# Ranking antibody variants against ribosomal protein uL18

The target is large ribosomal subunit protein uL18.

Target sequence: MSITTPEQRRLKRRRRVRAKVRGTAERPRISVFRSNRGIAAQLVDDDAGRTLAAVQWTEPELRELKKAEQSTKAGELLAQRAKAAGIERAVFDRGGYQYHGRVKAFADGVREGGIAV

Starting antibody Fv, numbered sequentially along each chain: VH: EVQLVQSGAEVKKPGSSVKVSCKASGGSFRDSRISWVRQAPGQGLEWMGAIVIYFDKANYAQKFQGRVTITADESTSTAYMELSSLRSEDTAVYYCARGLIFAFYLDYWGQGTLVTVSS VL: NFMLTQPHSVSESPGKTVTISCTRSSGSITYTGVQWYQQRPGSAPTTVIYENSKRASGVPDRFSGSIDSSSNSASLTISGLKTEDEADYYCQSFDGSTKSFIFGGGTKLTVL

Folding the sequences together gives this model.
């Protein structure tokens, strides 16, 4: 077993980030997962232990978009789902990923969709 | 398997208020958004507002802001819509409808409650 | 709020195919999607299509929904038309700026 794989390094970073970031019903946590194929995210109330909403790149509205556009639109879609539930703000948990590229585009999409992060 | 059952028809005078109930059974009431949608005779569907049970938070269409109040009682799995300062134009069938709290759609509808406003 | 525009009425013969359009006036139709509801005379609405193209439970596969981003519109298509399909049909979408559910004006489908 090696801890030098990119996935294993991300998992170590994720554990550090989780220690500092906690979601509530009023300010849920946006938890991000990125793979080679796309980005997924959840809106989590850590106090209740519940996922309140989610978005996946495999959704029909997102699946056919180019990767850069897909990440931004996924963020916008999650923001719209949050707004439908009456959520106006969230705390961003980048999941141990570096804050650039598709993760940044996703976060920008959430902000463009009107959720304070 | 969600079922929404509404209170019976009402006849009201102008200037009064009406409060329609919507009792849910099956599914998770706490995970629901209960919307209120009205339909005047011969007209289309008009969304009035909704309550998200999990957050106990309601929002209203601008047209009804200040006249409508939507509430819920989780212990009885019942939502309520109260419309005040009734006018003849408020004569309509009032529906409750449910969706999951993040959904952009309604998956179950109540049977409707006719409210007639006449002098 | 944006508007959803539907034709007032459409008609077609049994066994044929009909398409009901729903055009959004502003903002992209693609992100919050479109739902379709059927209302038979004297009855409450029922959900037939949600999230653009998904059929609600019990809805026959001759009902289909689609979305066209270039025209900013959605379509409900009913093939193999039956007399029981005669109803009013409403499209609906979500307006995130006002947190409101927006309905189209409705389309009366007549099966001749």
């Amino acid at each position: 077993m090696s801890i030098t794989t990119p996935e294993q390094r991300r998992l170590k970073r994720r554990r550090r980030v989780r220690a500092k970031v906690r979601g509530t019903a009023e300010r849920p946590r946006i938890s991000v997962f990125r793979s080679n194929r796309g980005i997924a995210a959840q809106l989590v109330d850590d106090d209740a232990g519940r996922t309140l909403a989610a978005v996946q790149w495999t959704e029909p509205e997102l699946r056919e978009l180019k990767k850069a556009e897909q990440s931004t639109k996924a963020g916008e879609l999650l923001a719209q789902r949050a707004k439908a539930a009456g959520i106006e703000r969230a705390v961003f948990d980048r999941g141990g990923y570096q804050y650039h590229g598709r993760v940044k585009a996703f976060a920008d999409g959430v902000r463009e969709g009107g959720i304070a992060v | 398997e969600v079922q929404l059952v509404q209170s019976g028809a009402e006849v009201k005078k102008p200037g009064s208020s009406v409060k329609v109930s919507c009792k849910a059974s099956g599914g998770s009431f706490r995970d629901s958004r209960i919307s209120w949608v009205r339909q005047a005779p011969g007209q289309g569907l008009e969304w009035m507002g909704a309550i998200v049970i999990y957050f106990d938070k309601a929002n209203y269409a601008q047209k009804f802001q200040g006249r409508v109040t939507i509430t819920a009682d989780e212990s009885t799995s019942t939502a309520y819509m109260e419309l005040s300062s009734l006018r003849s134009e408020d004569t309509a069938v009032y529906y409750c409808a449910r969706g999951l709290i993040f959904a952009f759609y309604l998956d179950y509808w109540g049977q409707g409650t006719l409210v007639t406003v006449s002098s | 709020n944006f508007m959803l525009t539907q034709p007032h009425s459409v008609s077609e013969s049994p066994g044929k195919t009909v398409t009901i359009s729903c055009t959004r006036s502003s903002g992209s139709i693609t992100y919050t999607g479109v739902q379709w509801y059927q209302q038979r005379p004297g009855s409450a609405p029922t959900t037939v299509i949600y999230e653009n193209s998904k059929r609600a439970s019990g809805v026959p596969d001759r009902f289909s929904g689609s979305i066209d981003s270039s025209s900013n519109s959605a379509s409900l298509t009913i093939s193999g038309l039956k007399t029981e399909d005669e109803a009013d049909y409403y499209c609906q979408s979500f307006d995130g700026s006002t947190k409101s559910f927006i309905f189209g004006g409705g389309t009366k489908l007549t099966v001749l």

Every structure and binding change here comes from a computational model, and none is measured.

## Round 1: VL F94R

If the binder takes on VL F94R, its engagement with the target will likely be severely impaired. In the starting design, this CDR-L3 phenylalanine rests against A84 on a target helix. With arginine, the model cannot place the antibody reliably.

Alanine offers only a methyl group, which probably suits a nonpolar ring much better than a charged side chain. The starting design remains the template, the best design so far and the basis for the next replacement.

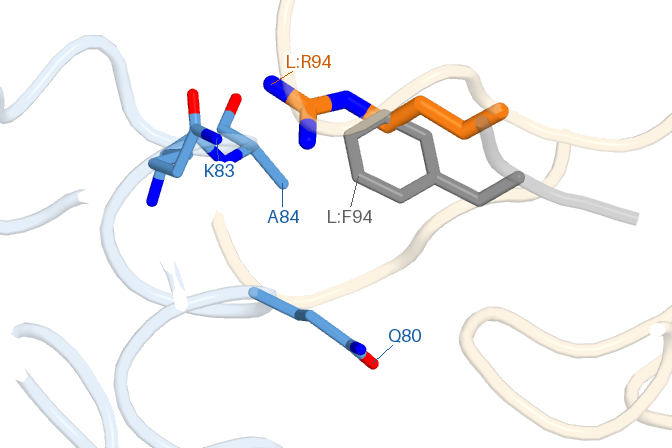
VL F94R near target Q80, K83 and A84, with the old side chain in gray, the new one in orange and target residues in blue. These views use one predicted model apiece and draw its polar contacts as dashes; the text goes by what most predictions agree on, which may be fewer bonds.

## Round 2: VH F55V

The VH F55V variant's predicted grip on the target is tighter than before. The CDR-H2 phenylalanine touches target A25, A85 and I87, while valine keeps only A25. Elsewhere, VH F102 loses contact with target L52, and VL N52 loses its hydrogen bond to target E61.

These losses do not explain the gain, though a smaller side chain may fit more easily beside the target's loops. VH F55V joins the template.

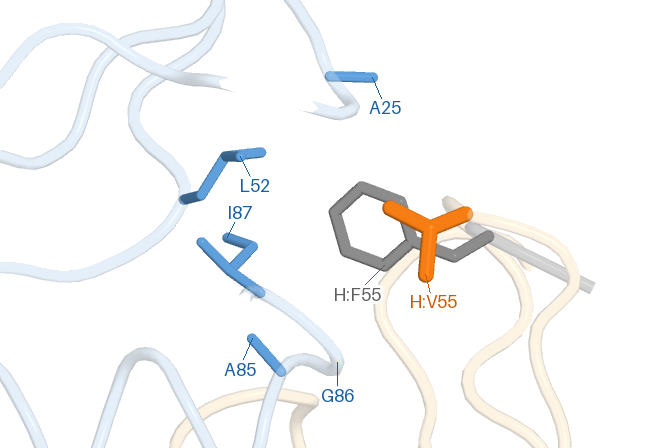
VH F55V beside target A25, A85, G86 and I87.

## Round 3: VH V52Y

VH V52Y is predicted to weaken affinity for the target sharply. Valine at this CDR-H2 position sits against target A85, and tyrosine extends that contact to G86. However, VH K57 loses its hydrogen bond to the target's G86 backbone, while VH R33 and VH F104 lose their packing against target A84 and L77, respectively.

The larger ring seems to push its neighbors out of place. The template keeps valine.

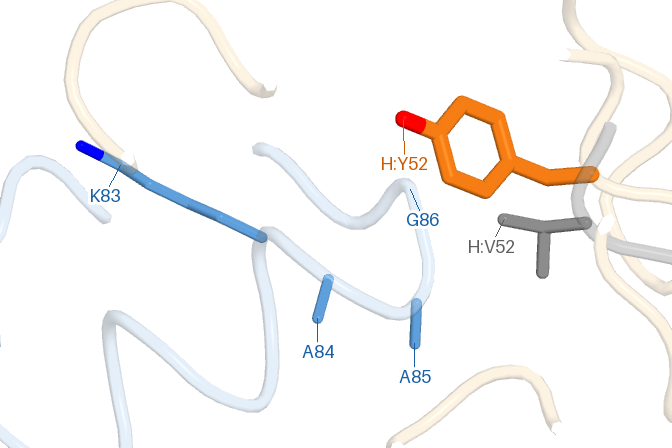
VH V52Y with target K83, A84, A85 and G86.

## Round 4: VH F104I

In the model, the VH F104I variant engages the target far less strongly than the template does. This CDR-H3 phenylalanine lies across target L77, Q80, R81 and A84, along one face of the helix. Isoleucine yields no dependable bound structure.

Both side chains are hydrophobic, so shape is the likely issue: a broad ring can span helical turns that a shorter, branched group cannot. Phenylalanine stays.

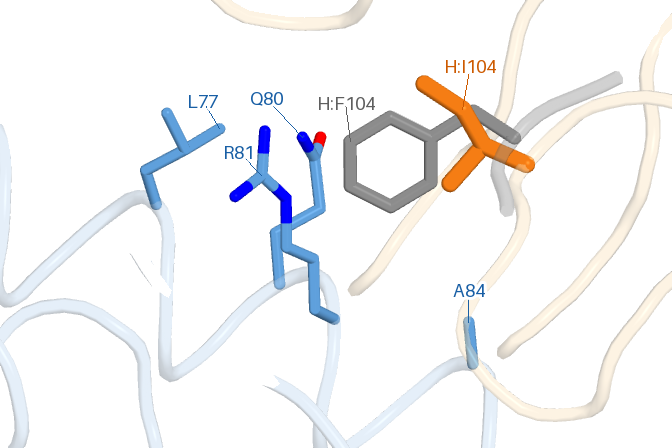
VH F104I facing target L77, Q80, R81 and A84.

## Round 5: VL F94H

With VL F94H, engagement with the target will likely be greatly impaired. In the current template, the phenylalanine contacts target K83 as well as A84. With histidine, the position of the antibody becomes uncertain.

Histidine keeps a ring but is smaller and more polar. Taken with the arginine result, this suggests that the site needs a nonpolar surface. The template is unchanged.

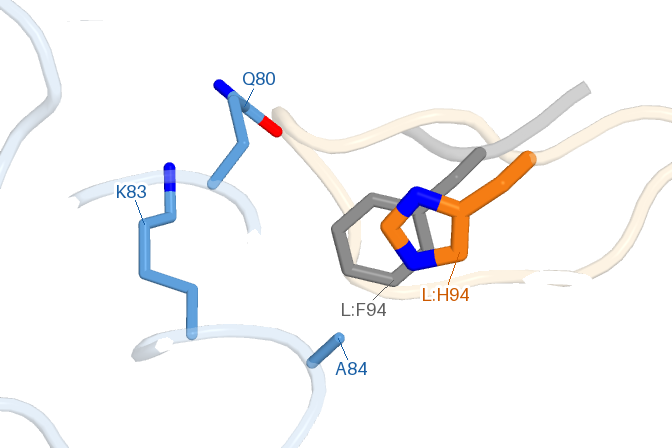
VL F94H alongside target Q80, K83 and A84.

## Round 6: VH I101W

The modelled grip of the VH I101W variant is looser than the template's. Isoleucine in this CDR-H3 position leans on target A85, and their backbones share a hydrogen bond. Tryptophan keeps that bond but trades the A85 packing for contact with target L52 and a hydrogen bond to the L52 backbone.

The new interactions apparently do not make up for the added bulk or the lost packing. Isoleucine remains in the template.

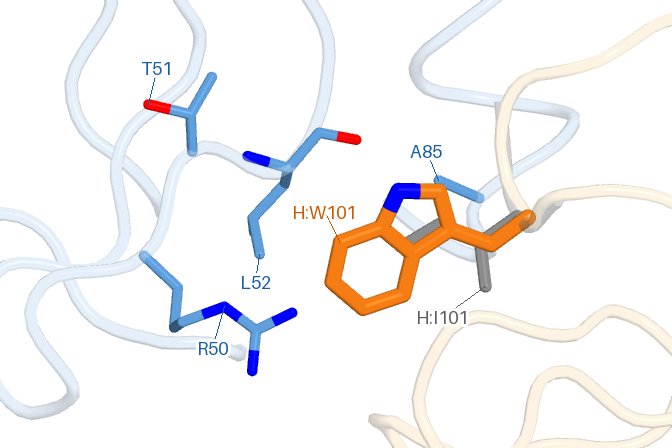
VH I101W near target R50, T51, L52 and A85.

## Round 7: VH Y54F

VH Y54F brings a steep drop in computed affinity. The CDR-H2 tyrosine nestles against target A25, R50 and L52 and hydrogen-bonds to D45 on a target strand. The phenylalanine variant has no convincing docked arrangement.

Only a hydroxyl group separates these side chains, which points to the bond with target D45 as an important anchor. The template keeps tyrosine.

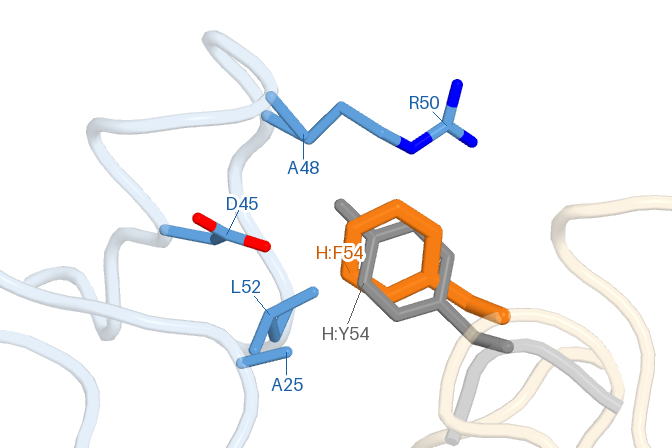
VH Y54F among target A25, D45, R50 and L52.

## Round 8: VH I101M

The VH I101M variant is expected to engage the target more strongly than the template does. Methionine retains both of isoleucine's interactions with target A85, the packing and the backbone hydrogen bond, and also reaches target L52. Nearby, VH Y54 loses contact with target R50.

Tryptophan reaches L52 too, so that contact alone is not enough. Methionine's advantage is probably a slim, flexible chain that touches the strand without leaving the helix. VH I101M joins VH F55V in the template.

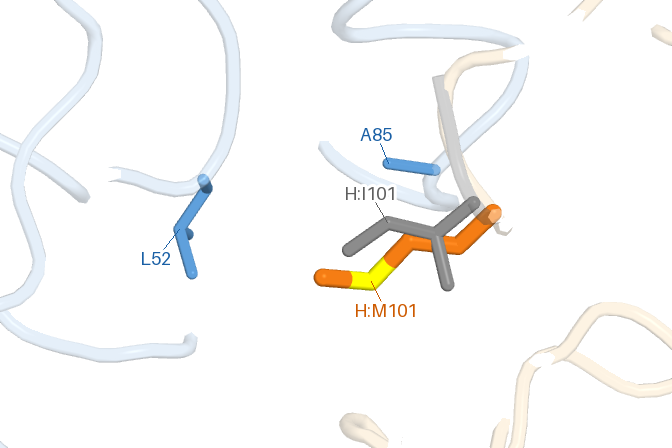
VH I101M with target L52 and A85.

## Round 9: VL G96F

If the binder takes on VL G96F, its engagement will likely suffer badly. The backbone of this CDR-L3 glycine hydrogen-bonds to target K83. Phenylalanine gives up that bond and lies against target Q80 and A84.

The effects spread. VH V55 shifts from target A25 to G86, VH K57 also settles against G86, and VL Y31 gains a hydrogen bond to target Q80. Meanwhile, VH M101 loses its contact with target L52 and its backbone bond to A85. The ring seems to fit only by disturbing more useful interactions, and glycine stays.

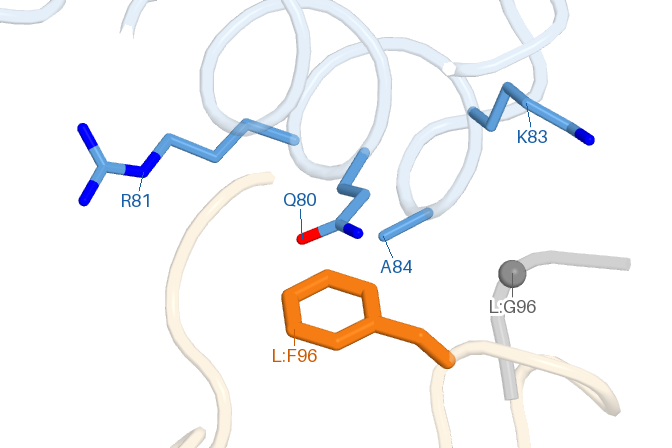
VL G96F beside target Q80, R81, K83 and A84.

## Round 10: VL G96Y

The VL G96Y variant's predicted grip is much looser than the template's. Where glycine provides a backbone bond to target K83, tyrosine leaves the complex too uncertain for its contacts to be read.

As with phenylalanine, a large ring may crowd the spot where this loop meets the helix. The replacement is dropped.

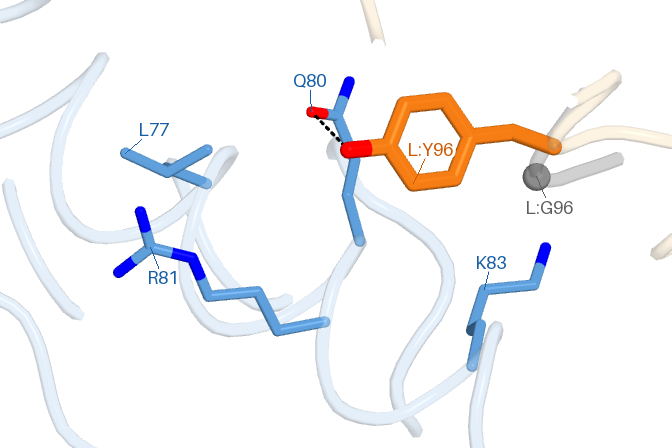
VL G96Y near target L77, Q80, R81 and K83.

## Round 11: VL G96Q

VL G96Q greatly weakens predicted affinity. No trustworthy bound structure emerges, so the fate of glycine's bond to target K83 is unknown.

Glutamine is flexible and polar, so the problem extends beyond aromatic rings. The loop may need glycine's small size or the unusual backbone angles it permits. The template again keeps glycine.

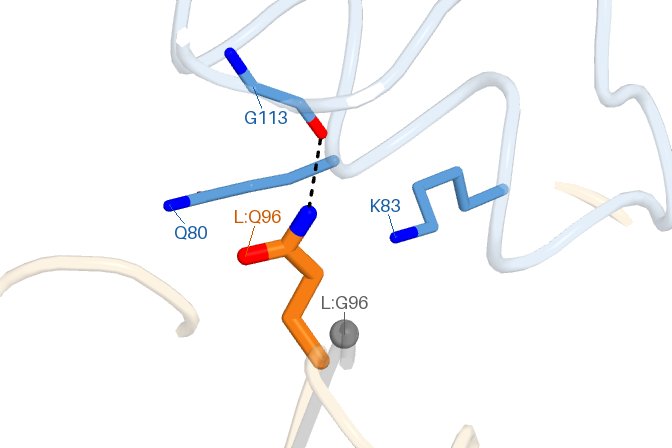
VL G96Q with target Q80, K83 and G113.

## Round 12: VH F102M

In the model, the VH F102M variant engages the target about as strongly as the template does. Phenylalanine at this CDR-H3 position touches A53 on a target strand, and methionine does the same.

Unlike the ring at VH 104, this one appears dispensable. With no clear gain, however, methionine is not carried forward.

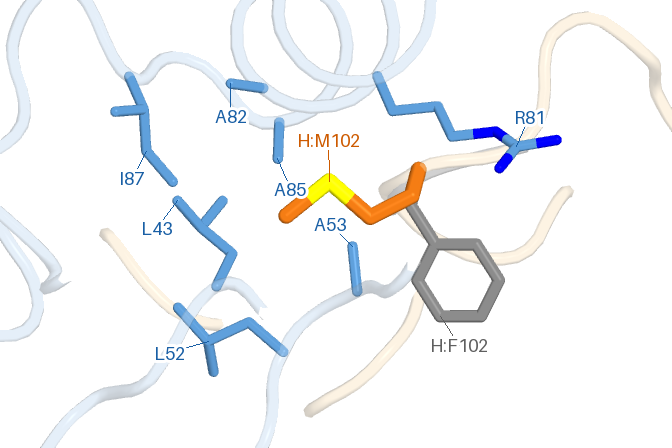
VH F102M amid target L52, A53, R81 and A85.

## Round 13: VH F102E

With VH F102E, the binder's engagement with the target will likely be enhanced. Glutamate touches target A53 just as phenylalanine does. Elsewhere, VH V55 moves from target A25 to G86, and VH R33 loses its hydrogen bond to the target's A84 backbone.

The contacts offer no clear explanation. A negative charge may suit the neighborhood of target R81, which would fit neutral methionine's lack of effect, but the model shows no salt bridge there. VH F102E enters the template.

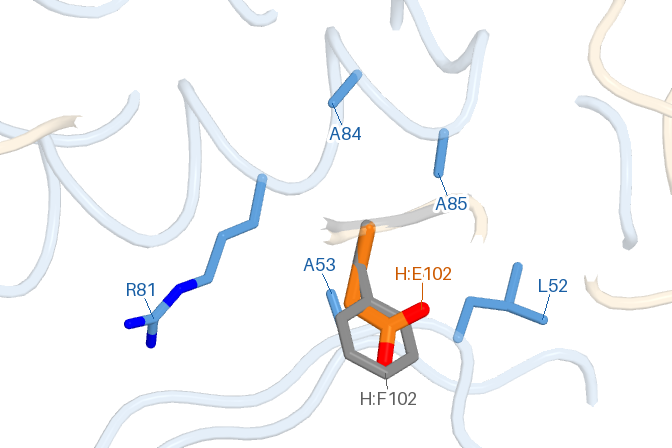
VH F102E near target L52, A53, R81 and A84.

## Round 14: VL S97Q

The VL S97Q variant's computed grip is not appreciably tighter or looser than before. Serine and glutamine both merely graze target K83 from CDR-L3. VH R33 regains its packing and hydrogen bond with target A84, without evident benefit.

VL 97 probably lies too near the edge of the interface for this replacement to matter. The template keeps serine.

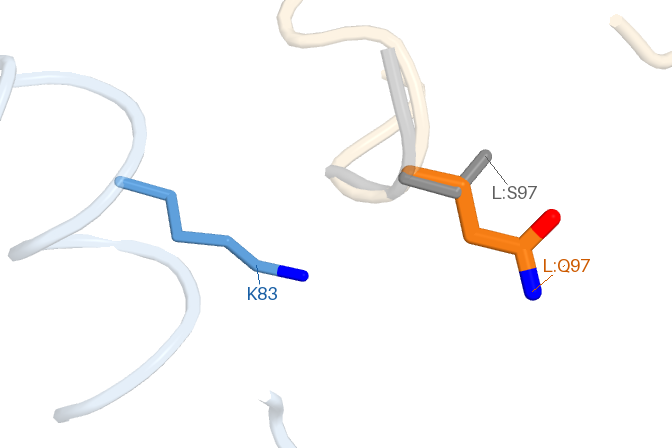
VL S97Q next to target K83.

## What the predictions favor for uL18

The best design overall comes from round 13 and carries VH F55V, I101M and F102E. It is predicted to bind far better than the start, and its interface is modelled with confidence.

Final sequence: VH: EVQLVQSGAEVKKPGSSVKVSCKASGGSFRDSRISWVRQAPGQGLEWMGAIVIYVDKANYAQKFQGRVTITADESTSTAYMELSSLRSEDTAVYYCARGLMEAFYLDYWGQGTLVTVSS VL: NFMLTQPHSVSESPGKTVTISCTRSSGSITYTGVQWYQQRPGSAPTTVIYENSKRASGVPDRFSGSIDSSSNSASLTISGLKTEDEADYYCQSFDGSTKSFIFGGGTKLTVL

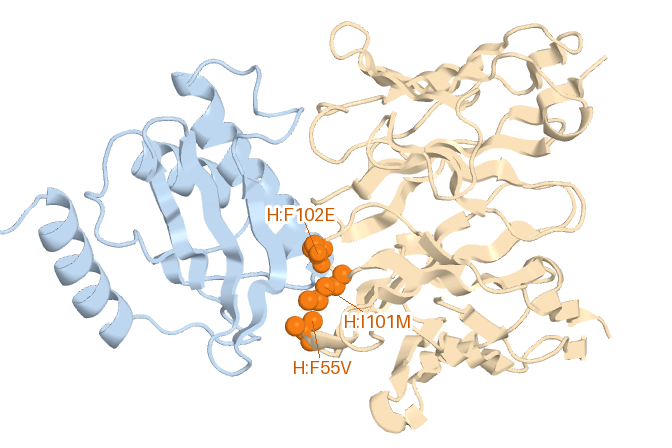
The whole final complex, with the target in pale blue, the binder in pale orange and the side chains changed by VH F55V, I101M and F102E as orange spheres.

The predictions favor nonpolar aromatic rings against the target helix, with VH F104 spanning L77 to A84 and VL F94 resting on A84. On the strand side, they favor tyrosine at VH 54, whose hydroxyl can bond to target D45. Between the two surfaces, a flexible hydrophobic methionine at VH 101 links target L52 and A85.

Compact residues fare best around these anchors: valine at VH 52 and VH 55, and glycine at VL 96, whose backbone bonds to target K83. At VH 102, glutamate outranks both hydrophobic options. The final model also has salt bridges from VH D31, VH K57 and VL K99 to target R50, E26 and E88, respectively, although no round tests them directly.

The predictions argue against polar or charged replacements at VL 94, removing the ring at VH 104 or the hydroxyl at VH 54, and bulky side chains at VH 52, VH 101 or VL 96. A large ring at any of those last three sites makes new contacts yet lowers predicted affinity, so each contact gained has to be weighed against what it displaces.